The binder studied here, a nanobody, covers a partly helical surface of an ANTAR domain-containing protein from Arthrobacter, together with the adjoining loops. No binder was made or assayed; all structures and binding effects are computed.

Target sequence: MRGSIMETYPFVDAGMWELKYQELLLRFEQERAKVGQLYEALASRDVIGQAKGVLMERHRLDADSAFQLLMLASSRTNLKLHEVARKLVTTGVLVAPEP

Starting nanobody sequence: QVQLVESGGGLVQAEGSLRLSCLVSGDISSFVYLGWYRQAPGKQREFVARILSSGSLEYADSVRGRFTISKDNSKKTLYLQMGSLQPEDTAVYYCRLLGLRDYWGQGTQVTVSS

Modelled complex:
């Protein structure tokens, strides 16, 4: 068995290895999607924290009051909270409905 | 929009009392707090007292125990009851509404003579 004679393995045809390979690729893509979703959720929480910091400094608010202001802006404009936060961080403007 | 008009200022002797009023006109449905600030000659504007939308009250240390902030929702009026007034309380007093926009009144003069 050792030396010049190659060891014989149980038969696994080429179609079975191709199926296993495709299965692993699908699992890998699923895990990549999960990781991507987690990073996006973390980024959304981070930008809300940044926006709270801007409002805390601008208006001398505690964190709860700054959050209430972001929630109020979100509610009155029908924008998601992270969208309101991102606009504030990137533009410096807290969105509000037209007067 | 929102407009704020202060009244009730004037000249008062030390240890006296005064009640400031701030009439809020326009939409007051969206605020974070209503408050009073003051600015003495040559000084920066400073916080005096505020009511948060939760109903919680906050006071500057220099006025705690002497001043009382309150509001009457039916009259759309914010009050500052000032007691045990001292000459250092002399200032222009401003009403503020903080919400999606930041509104200030034009101020009312309080002068405390010794």
């Amino acid at each position: 068995m050792r030396g010049s004679i190659m060891e014989t393995y149980p038969f696994v045809d080429a179609g079975m290895w191709e199926l296993k390979y495709q299965e692993l690729l699908l699992r890998f893509e699923q895990e990549r999607a999960k990781v991507g979703q987690l990073y996006e959720a973390l980024a959304s929480r981070d930008v809300i924290g940044q926006a709270k910091g801007v409002l805390m400094e601008r208006h001398r608010l505690d964190a709860d009051s700054a959050f209430q202001l972001l929630m109020l802006a979100s509610s009155r404009t029908n924008l998601k909270l992270h969208e309101v936060a991102r606009k504030l961080v990137t533009t410096g403007v807290l969105v509000a409905p037209e007067p | 929009q929102v407009q704020l008009v202060e009244s009730g200022g004037g000249l008062v002797q030390a240890e006296g009392s005064l009640r400031l009023s701030c009439l809020v006109s326009g939409d007051i449905s969206s605020f974070v707090y209503l408050g009073w600030y003051r600015q003495a000659p040559g000084k920066q504007r400073e916080f005096v007292a505020r009511i948060l939308s939760s109903g919680s009250l906050e006071y500057a240390d220099s006025v705690r125990g002497r001043f009382t902030i309150s509001k009457d929702n039916s009259k759309k009026t914010l009050y500052l009851q000032m007691g045990s007034l001292q000459p250092e309380d002399t200032a222009v007093y401003y009403c503020r509404l903080l919400g999606l926009r930041d509104y200030w009144g034009q101020g009312t003069q309080v002068t405390v003579s010794s």

Numbering is sequential along each chain. The starting model places binder CDR1 against target L61, L69 and L72, while CDR3 spans the surface from target H59 to P97. Every substitution is in the binder, and each variant is compared with the baseline, the best design up to that point.

## Variant 1

Adding G99→D and R101→P to CDR3 should make binding weaker. Originally G99 grazes target L69, and R101 grazes target A96, P97 and P99. The variant cannot be placed reliably, so its contacts are unknown. Both substitutions restrict the backbone, which may distort the loop.

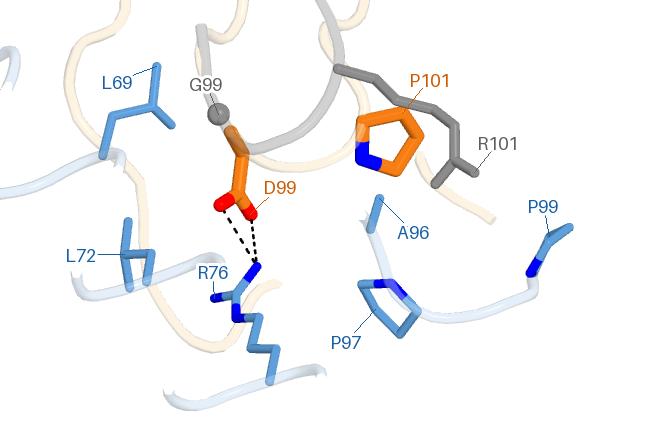
G99→D and R101→P near target L69, A96, P97 and P99, with old side chains gray, new ones orange and target residues blue. Each close-up shows one of several predicted models, with close polar atoms joined by dashes; some don't hold up in repeat predictions, and the text doesn't count them.

## Variant 2

On this prediction, L98→N and L100→Y in CDR3 would make binding much weaker. L98 lies against target H59 and L61, and L100 against target L72, A73, R76, A96 and P97. No dependable pose emerges, but a polar amide and a bulky ring plausibly suit these largely nonpolar sites poorly.

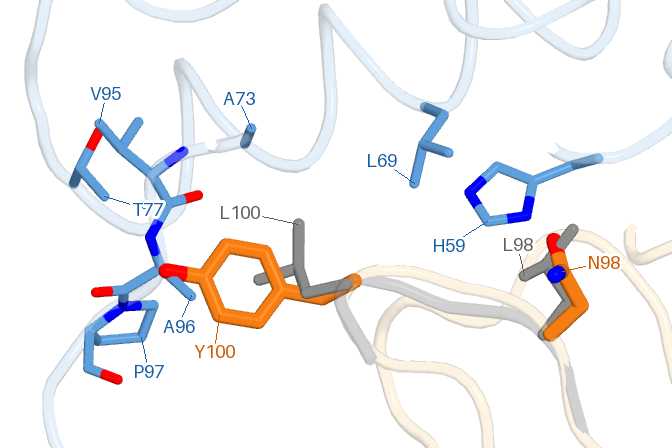
L98→N and L100→Y, laid onto the earlier design's pose, near target H59, A73 and A96.

## Variant 3

The pair L98→V and L100→M is predicted to be affinity-reducing. The same leucines give way to other hydrophobic residues, yet the pose is again uncertain. Shape may therefore matter here, valine being shorter and methionine more flexible.

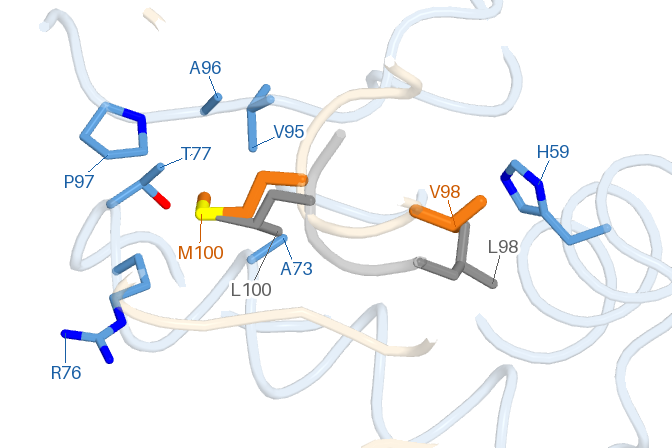
L98→V and L100→M near target H59, A73, R76 and A96.

## Variant 4

Adding V32→I in CDR1 and S53→T in CDR2 should make binding tighter. V32 rests against target L69, whereas the longer isoleucine also reaches target L61 and Q68. T53, like the serine, only brushes target Q68, and binder S29 gains a hydrogen bond to target R76. Fuller packing at 32 is a likely, though not isolated, cause. This variant becomes the baseline.

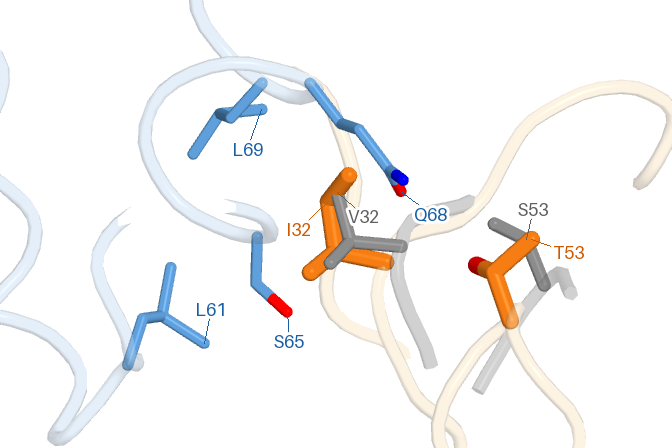
V32→I and S53→T near target L61, S65, Q68 and L69.

## Variant 5

S30→K in CDR1 with R50→W in CDR2 is predicted to make binding much weaker. S30 contacts target L72 and hydrogen-bonds to target R76, while R50 bonds to the backbone of target H59 and R60. The variant's placement is unresolved. Lysine may repel target R76, and tryptophan is unlikely to reproduce arginine's bonds.

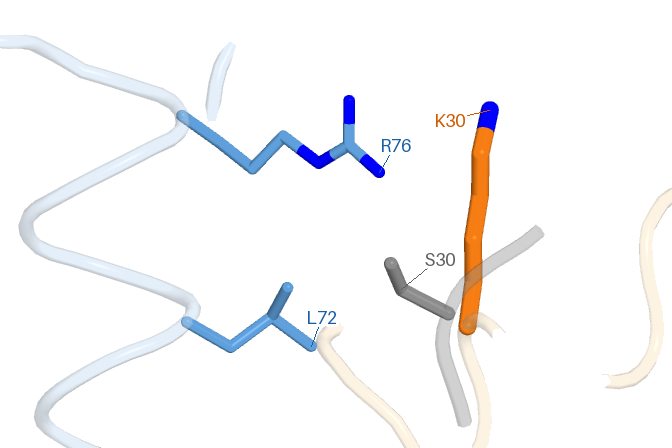
S30→K near target L72 and R76.

## Variant 6

The computed effect of R96→A and R101→V, at the base of CDR3 and within it, is strongly affinity-reducing. Binder R96 only skims target H59, but R101 now hydrogen-bonds to the backbone of target P97 and lies against target P99. Valine's side chain cannot make that bond, although no trustworthy pose confirms this explanation.

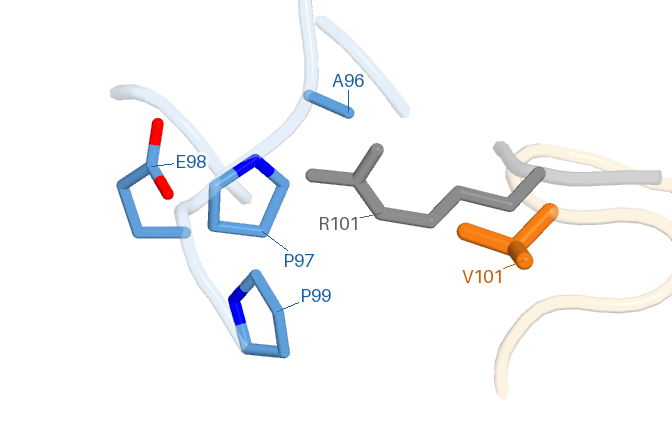
R101→V near target A96, P97, E98 and P99.

## Variant 7

Adding S29→E in CDR1 and L98→H in CDR3 should make binding far weaker. The substitutions replace the serine bonded to target R76 and the leucine against target H59. Glutamate could in principle pair with the arginine, but the model settles on no arrangement, leaving the cause open.

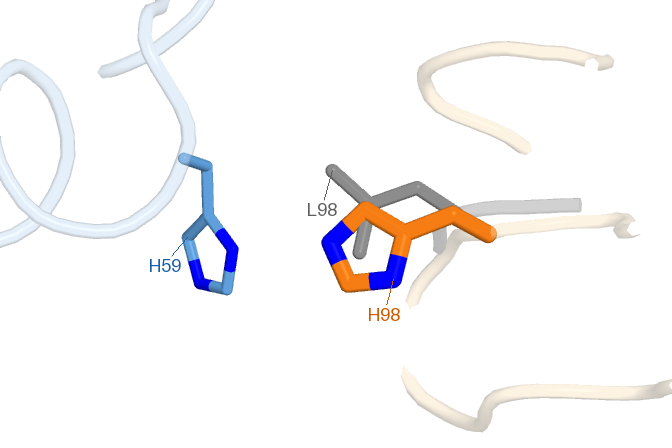
L98→H near target H59.

## Variant 8

On this prediction, S29→V and R101→L would make binding weaker. V29 lacks the hydroxyl that bonds to target R76 and keeps no stable contact. L101 gives up target P97 and P99 and merely brushes target A96. Binder L100 gains contact with target P97, apparently too little to offset the lost hydrogen bonds.

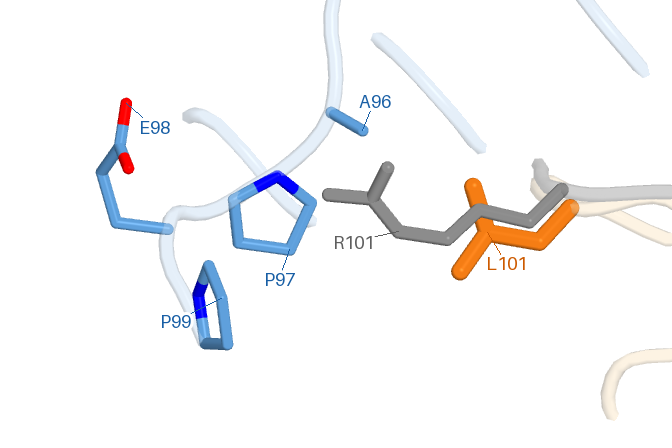
R101→L near target A96, P97, E98 and P99.

## Variant 9

S30→G in CDR1 with S56→R in CDR2 is predicted to be affinity-enhancing. Glycine surrenders the serine's packing and hydrogen bond, only grazing target L72 and R76. Position 56, previously without a lasting contact, now forms a salt bridge with target D62, which plausibly outweighs that loss. Both substitutions enter the baseline.

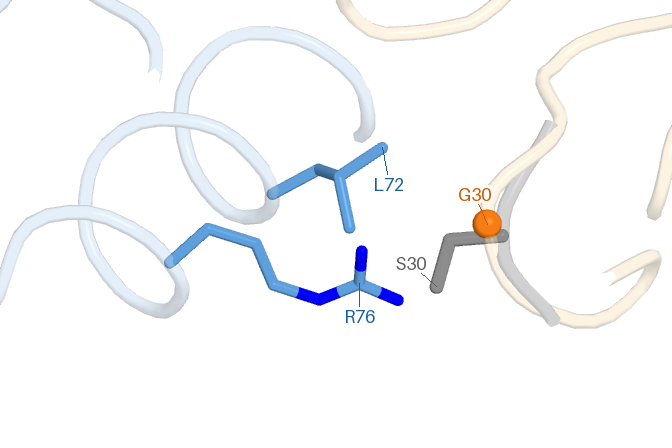
S30→G near target L72 and R76.

## Variant 10

Adding R50→P in CDR2 and L100→F in CDR3 should make binding much weaker. In the baseline, R50 bonds to the backbone of target R60, and L100 nestles among target L72, A73, R76 and A96. Proline cannot donate that bond and phenylalanine may fit poorly, but the new pose is too uncertain to tell.

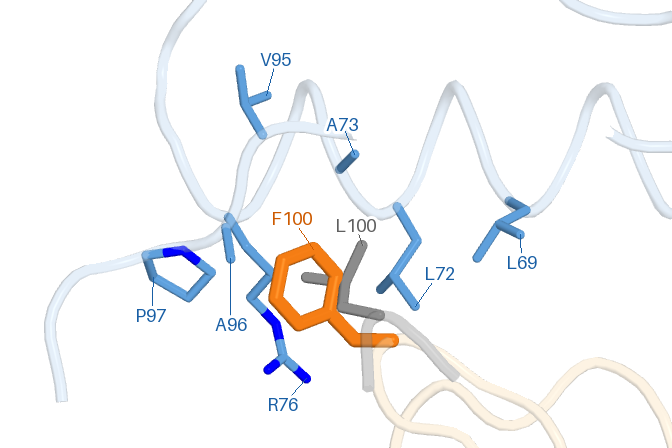
L100→F near target L72, A73, R76 and A96.

## Variant 11

On this prediction, F31→I and Y33→F in CDR1 would make binding stronger. Neither residue at 31 engages the target consistently. F33 keeps the tyrosine's contact with target L61, which binder L98 now also meets. Dropping the hydroxyl may suit this nonpolar patch, though the contacts explain the gain only partly. The pair is carried forward.

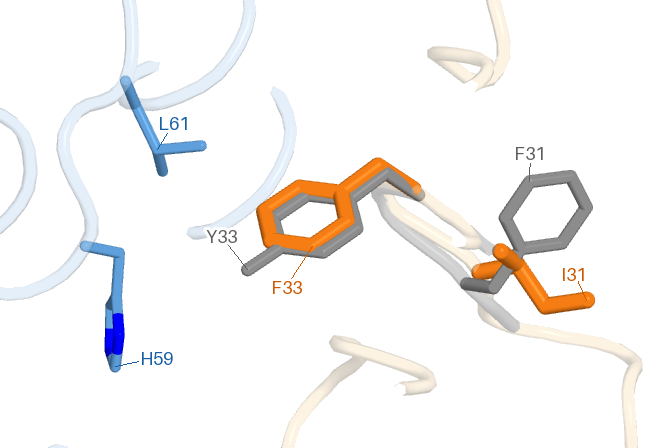
F31→I and Y33→F near target H59 and L61.

## Variant 12

The CDR3 pair R101→N and D102→E is computed to be affinity-reducing. N101 retains neither the bond to target P97 nor the contact with target P99, and E102 loses the aspartate's slight contact with target H59. Asparagine can donate hydrogen bonds but is probably too short here.

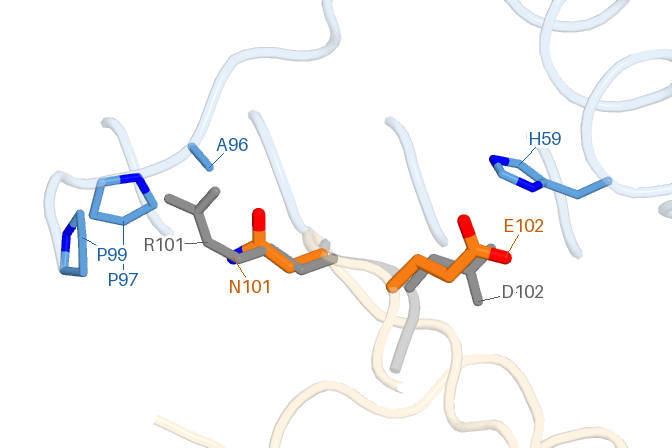
R101→N and D102→E near target H59, P97 and P99.

## Variant 13

Adding I32→R and F33→I to CDR1 should make binding far weaker. R32 keeps target L69 but exchanges target L61 and Q68 for L72, bringing its positive charge close to target R76. I33 still meets target L61, as phenylalanine does, so repulsion and altered packing at 32 are the likelier causes.

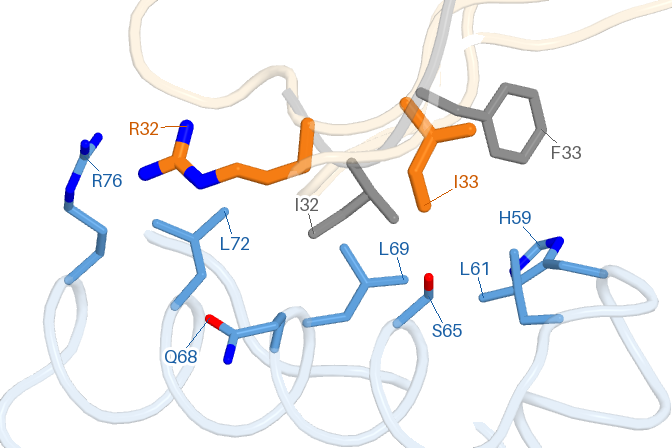
I32→R and F33→I near target L61, Q68, L69, L72 and R76.

## Variant 14

R50→I and R101→M would, on this prediction, make binding much weaker. The arginines hydrogen-bond to the backbone of target R60 and P97, respectively, which neither hydrophobic side chain can do. Losing both anchors may explain why no convincing pose is found.

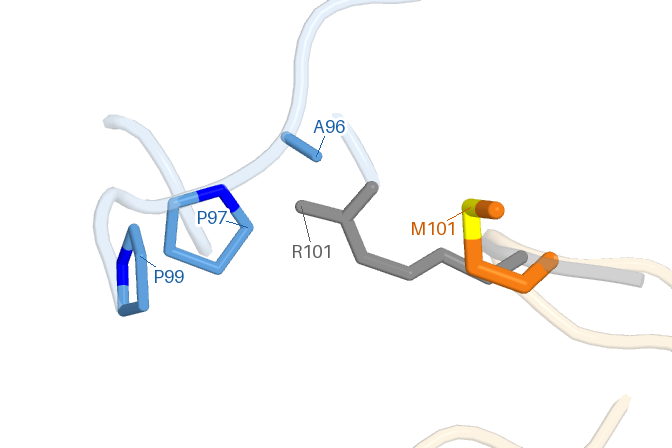
R101→M near target A96, P97 and P99.

## Variant 15

I32→N with L100→Y is predicted to be strongly affinity-reducing. N32 keeps target L69 and hydrogen-bonds to target Q68 and the S65 backbone, but leaves target L61. Y100 trades target A96 for V95 and keeps its other contacts.

Elsewhere, binder R56 loses its salt bridge, binder L98 shifts from target L61 to L69, and binder R101 moves its bond from target P97 to A96 while meeting target E98. The new hydrogen bonds apparently cannot compensate for this rearrangement.

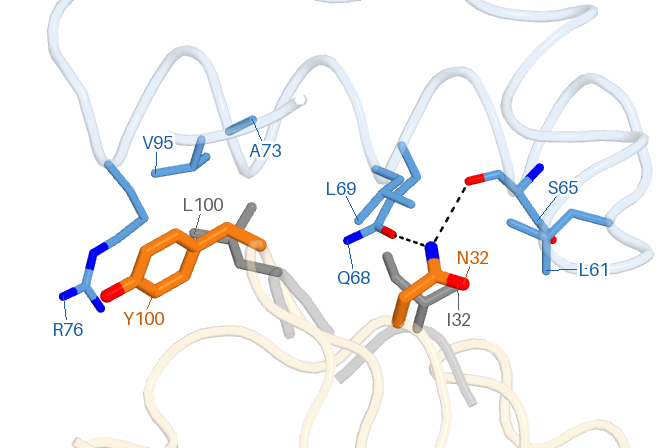
I32→N and L100→Y near target S65, Q68, L69, R76 and V95.

## Variant 16

Adding S29→D and R50→G should make binding much weaker. D29 replaces hydrogen bonds to target R76 with packing and a salt bridge, while G50 loses the bond to target R60. Binder I32 gains target S65 and L72, but binder F33 leaves target L61. The salt bridge seems insufficient to offset these losses.

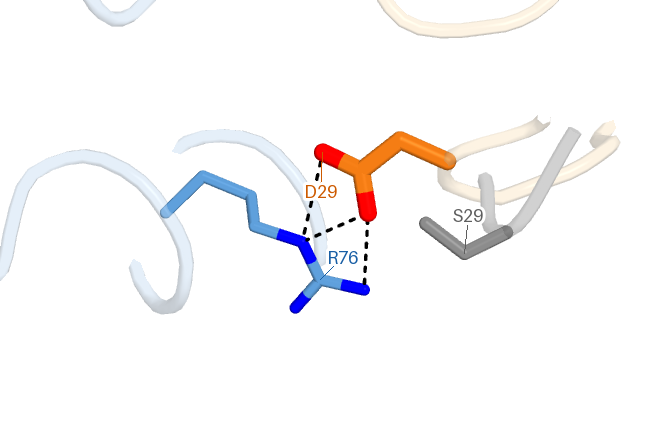
S29→D near target R76.

## Variant 17

On this prediction, R96→Y and R101→G would make binding weaker. Y96 skims target H59 just as the arginine does, whereas G101, lacking a side chain, releases target P97 and P99. That loss is the probable cause, despite binder L100 gaining contact with target P97.

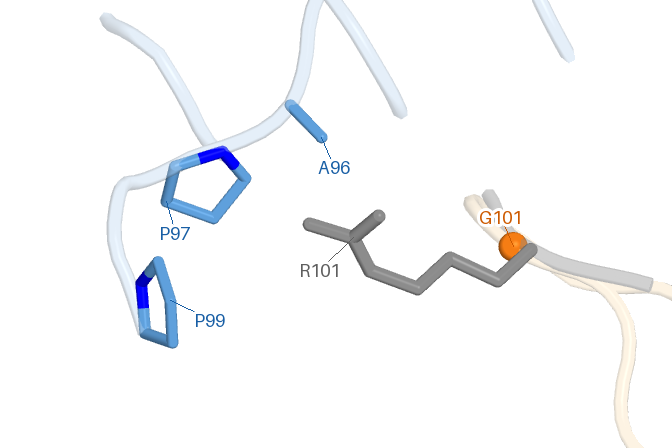
R101→G near target A96, P97 and P99.

## Variant 18

The computed effect of S29→Q and L98→N is strongly affinity-reducing. Q29 keeps the backbone hydrogen bond to target R76 but loses the one made by serine's side chain. N98 hydrogen-bonds to target H59 instead of packing against target H59 and L61, probably a poor exchange for nonpolar burial.

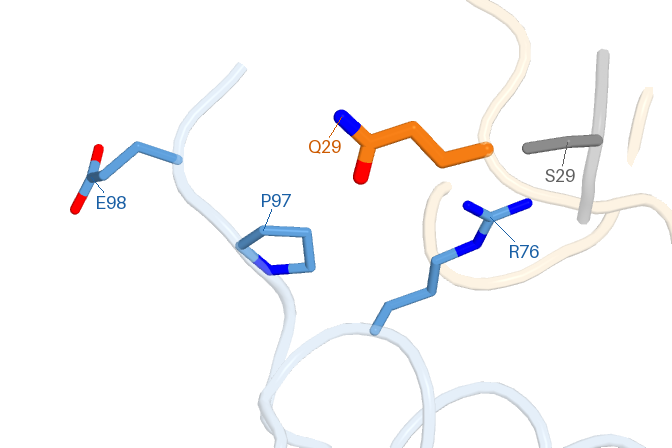
S29→Q near target R76, P97 and E98, with the old binder laid onto the new pose.

## Variant 19

Adding R50→Y and L98→Q should make binding far weaker. They replace the arginine bonded to target R60 and the leucine covering target H59 and L61. The resulting pose is unreliable, but disturbing neighboring anchors together could plausibly loosen this end of the interface.

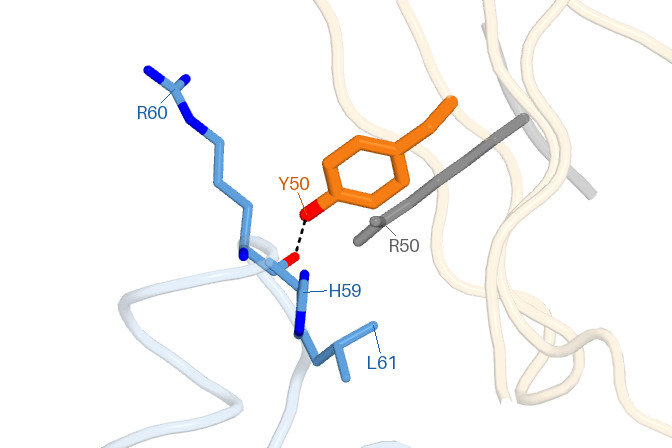
R50→Y near target H59, R60 and L61.

## The resulting design

Variant 11 is the best overall, carrying S30→G, F31→I, V32→I, Y33→F, S53→T and S56→R. It is predicted to bind far better than the starting nanobody, with a moderately confident interface.

Final sequence: QVQLVESGGGLVQAEGSLRLSCLVSGDISGIIFLGWYRQAPGKQREFVARILTSGRLEYADSVRGRFTISKDNSKKTLYLQMGSLQPEDTAVYYCRLLGLRDYWGQGTQVTVSS

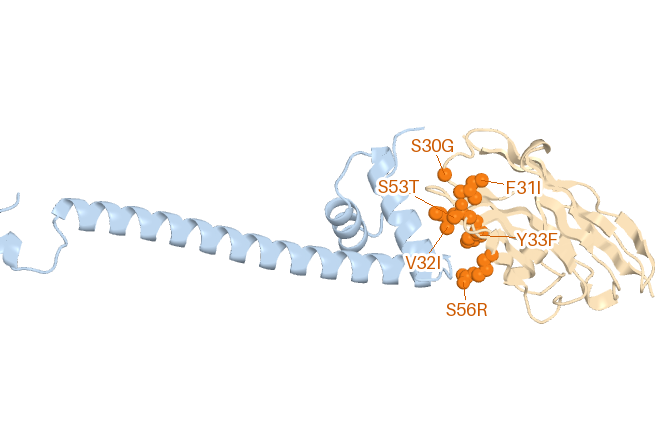
The final complex, with the target pale blue, the binder pale orange and side chains that differ from the start as orange spheres.

The predictions favor a hydrophobic center: binder I32 against target L61, Q68 and L69, F33 against target L61, L98 against target H59 and L61, and L100 among target L72, A73, R76 and A96. Around it, they favor a small hydroxyl at binder 29 for target R76, and long, positive arginine side chains at binder 50, 56 and 101 for the target's R60 backbone, D62 side chain and P97 backbone, respectively.

They disfavor polar or charged residues at binder 32 and 98, aromatic rings at 100, positive charge near target R76, and replacing binder S29, R50 or R101. Even other hydrophobic residues at 98 and 100 fare worse than the leucines. Because every substitution comes with a partner, these preferences are inferred from pairs and remain uncertain for any single position.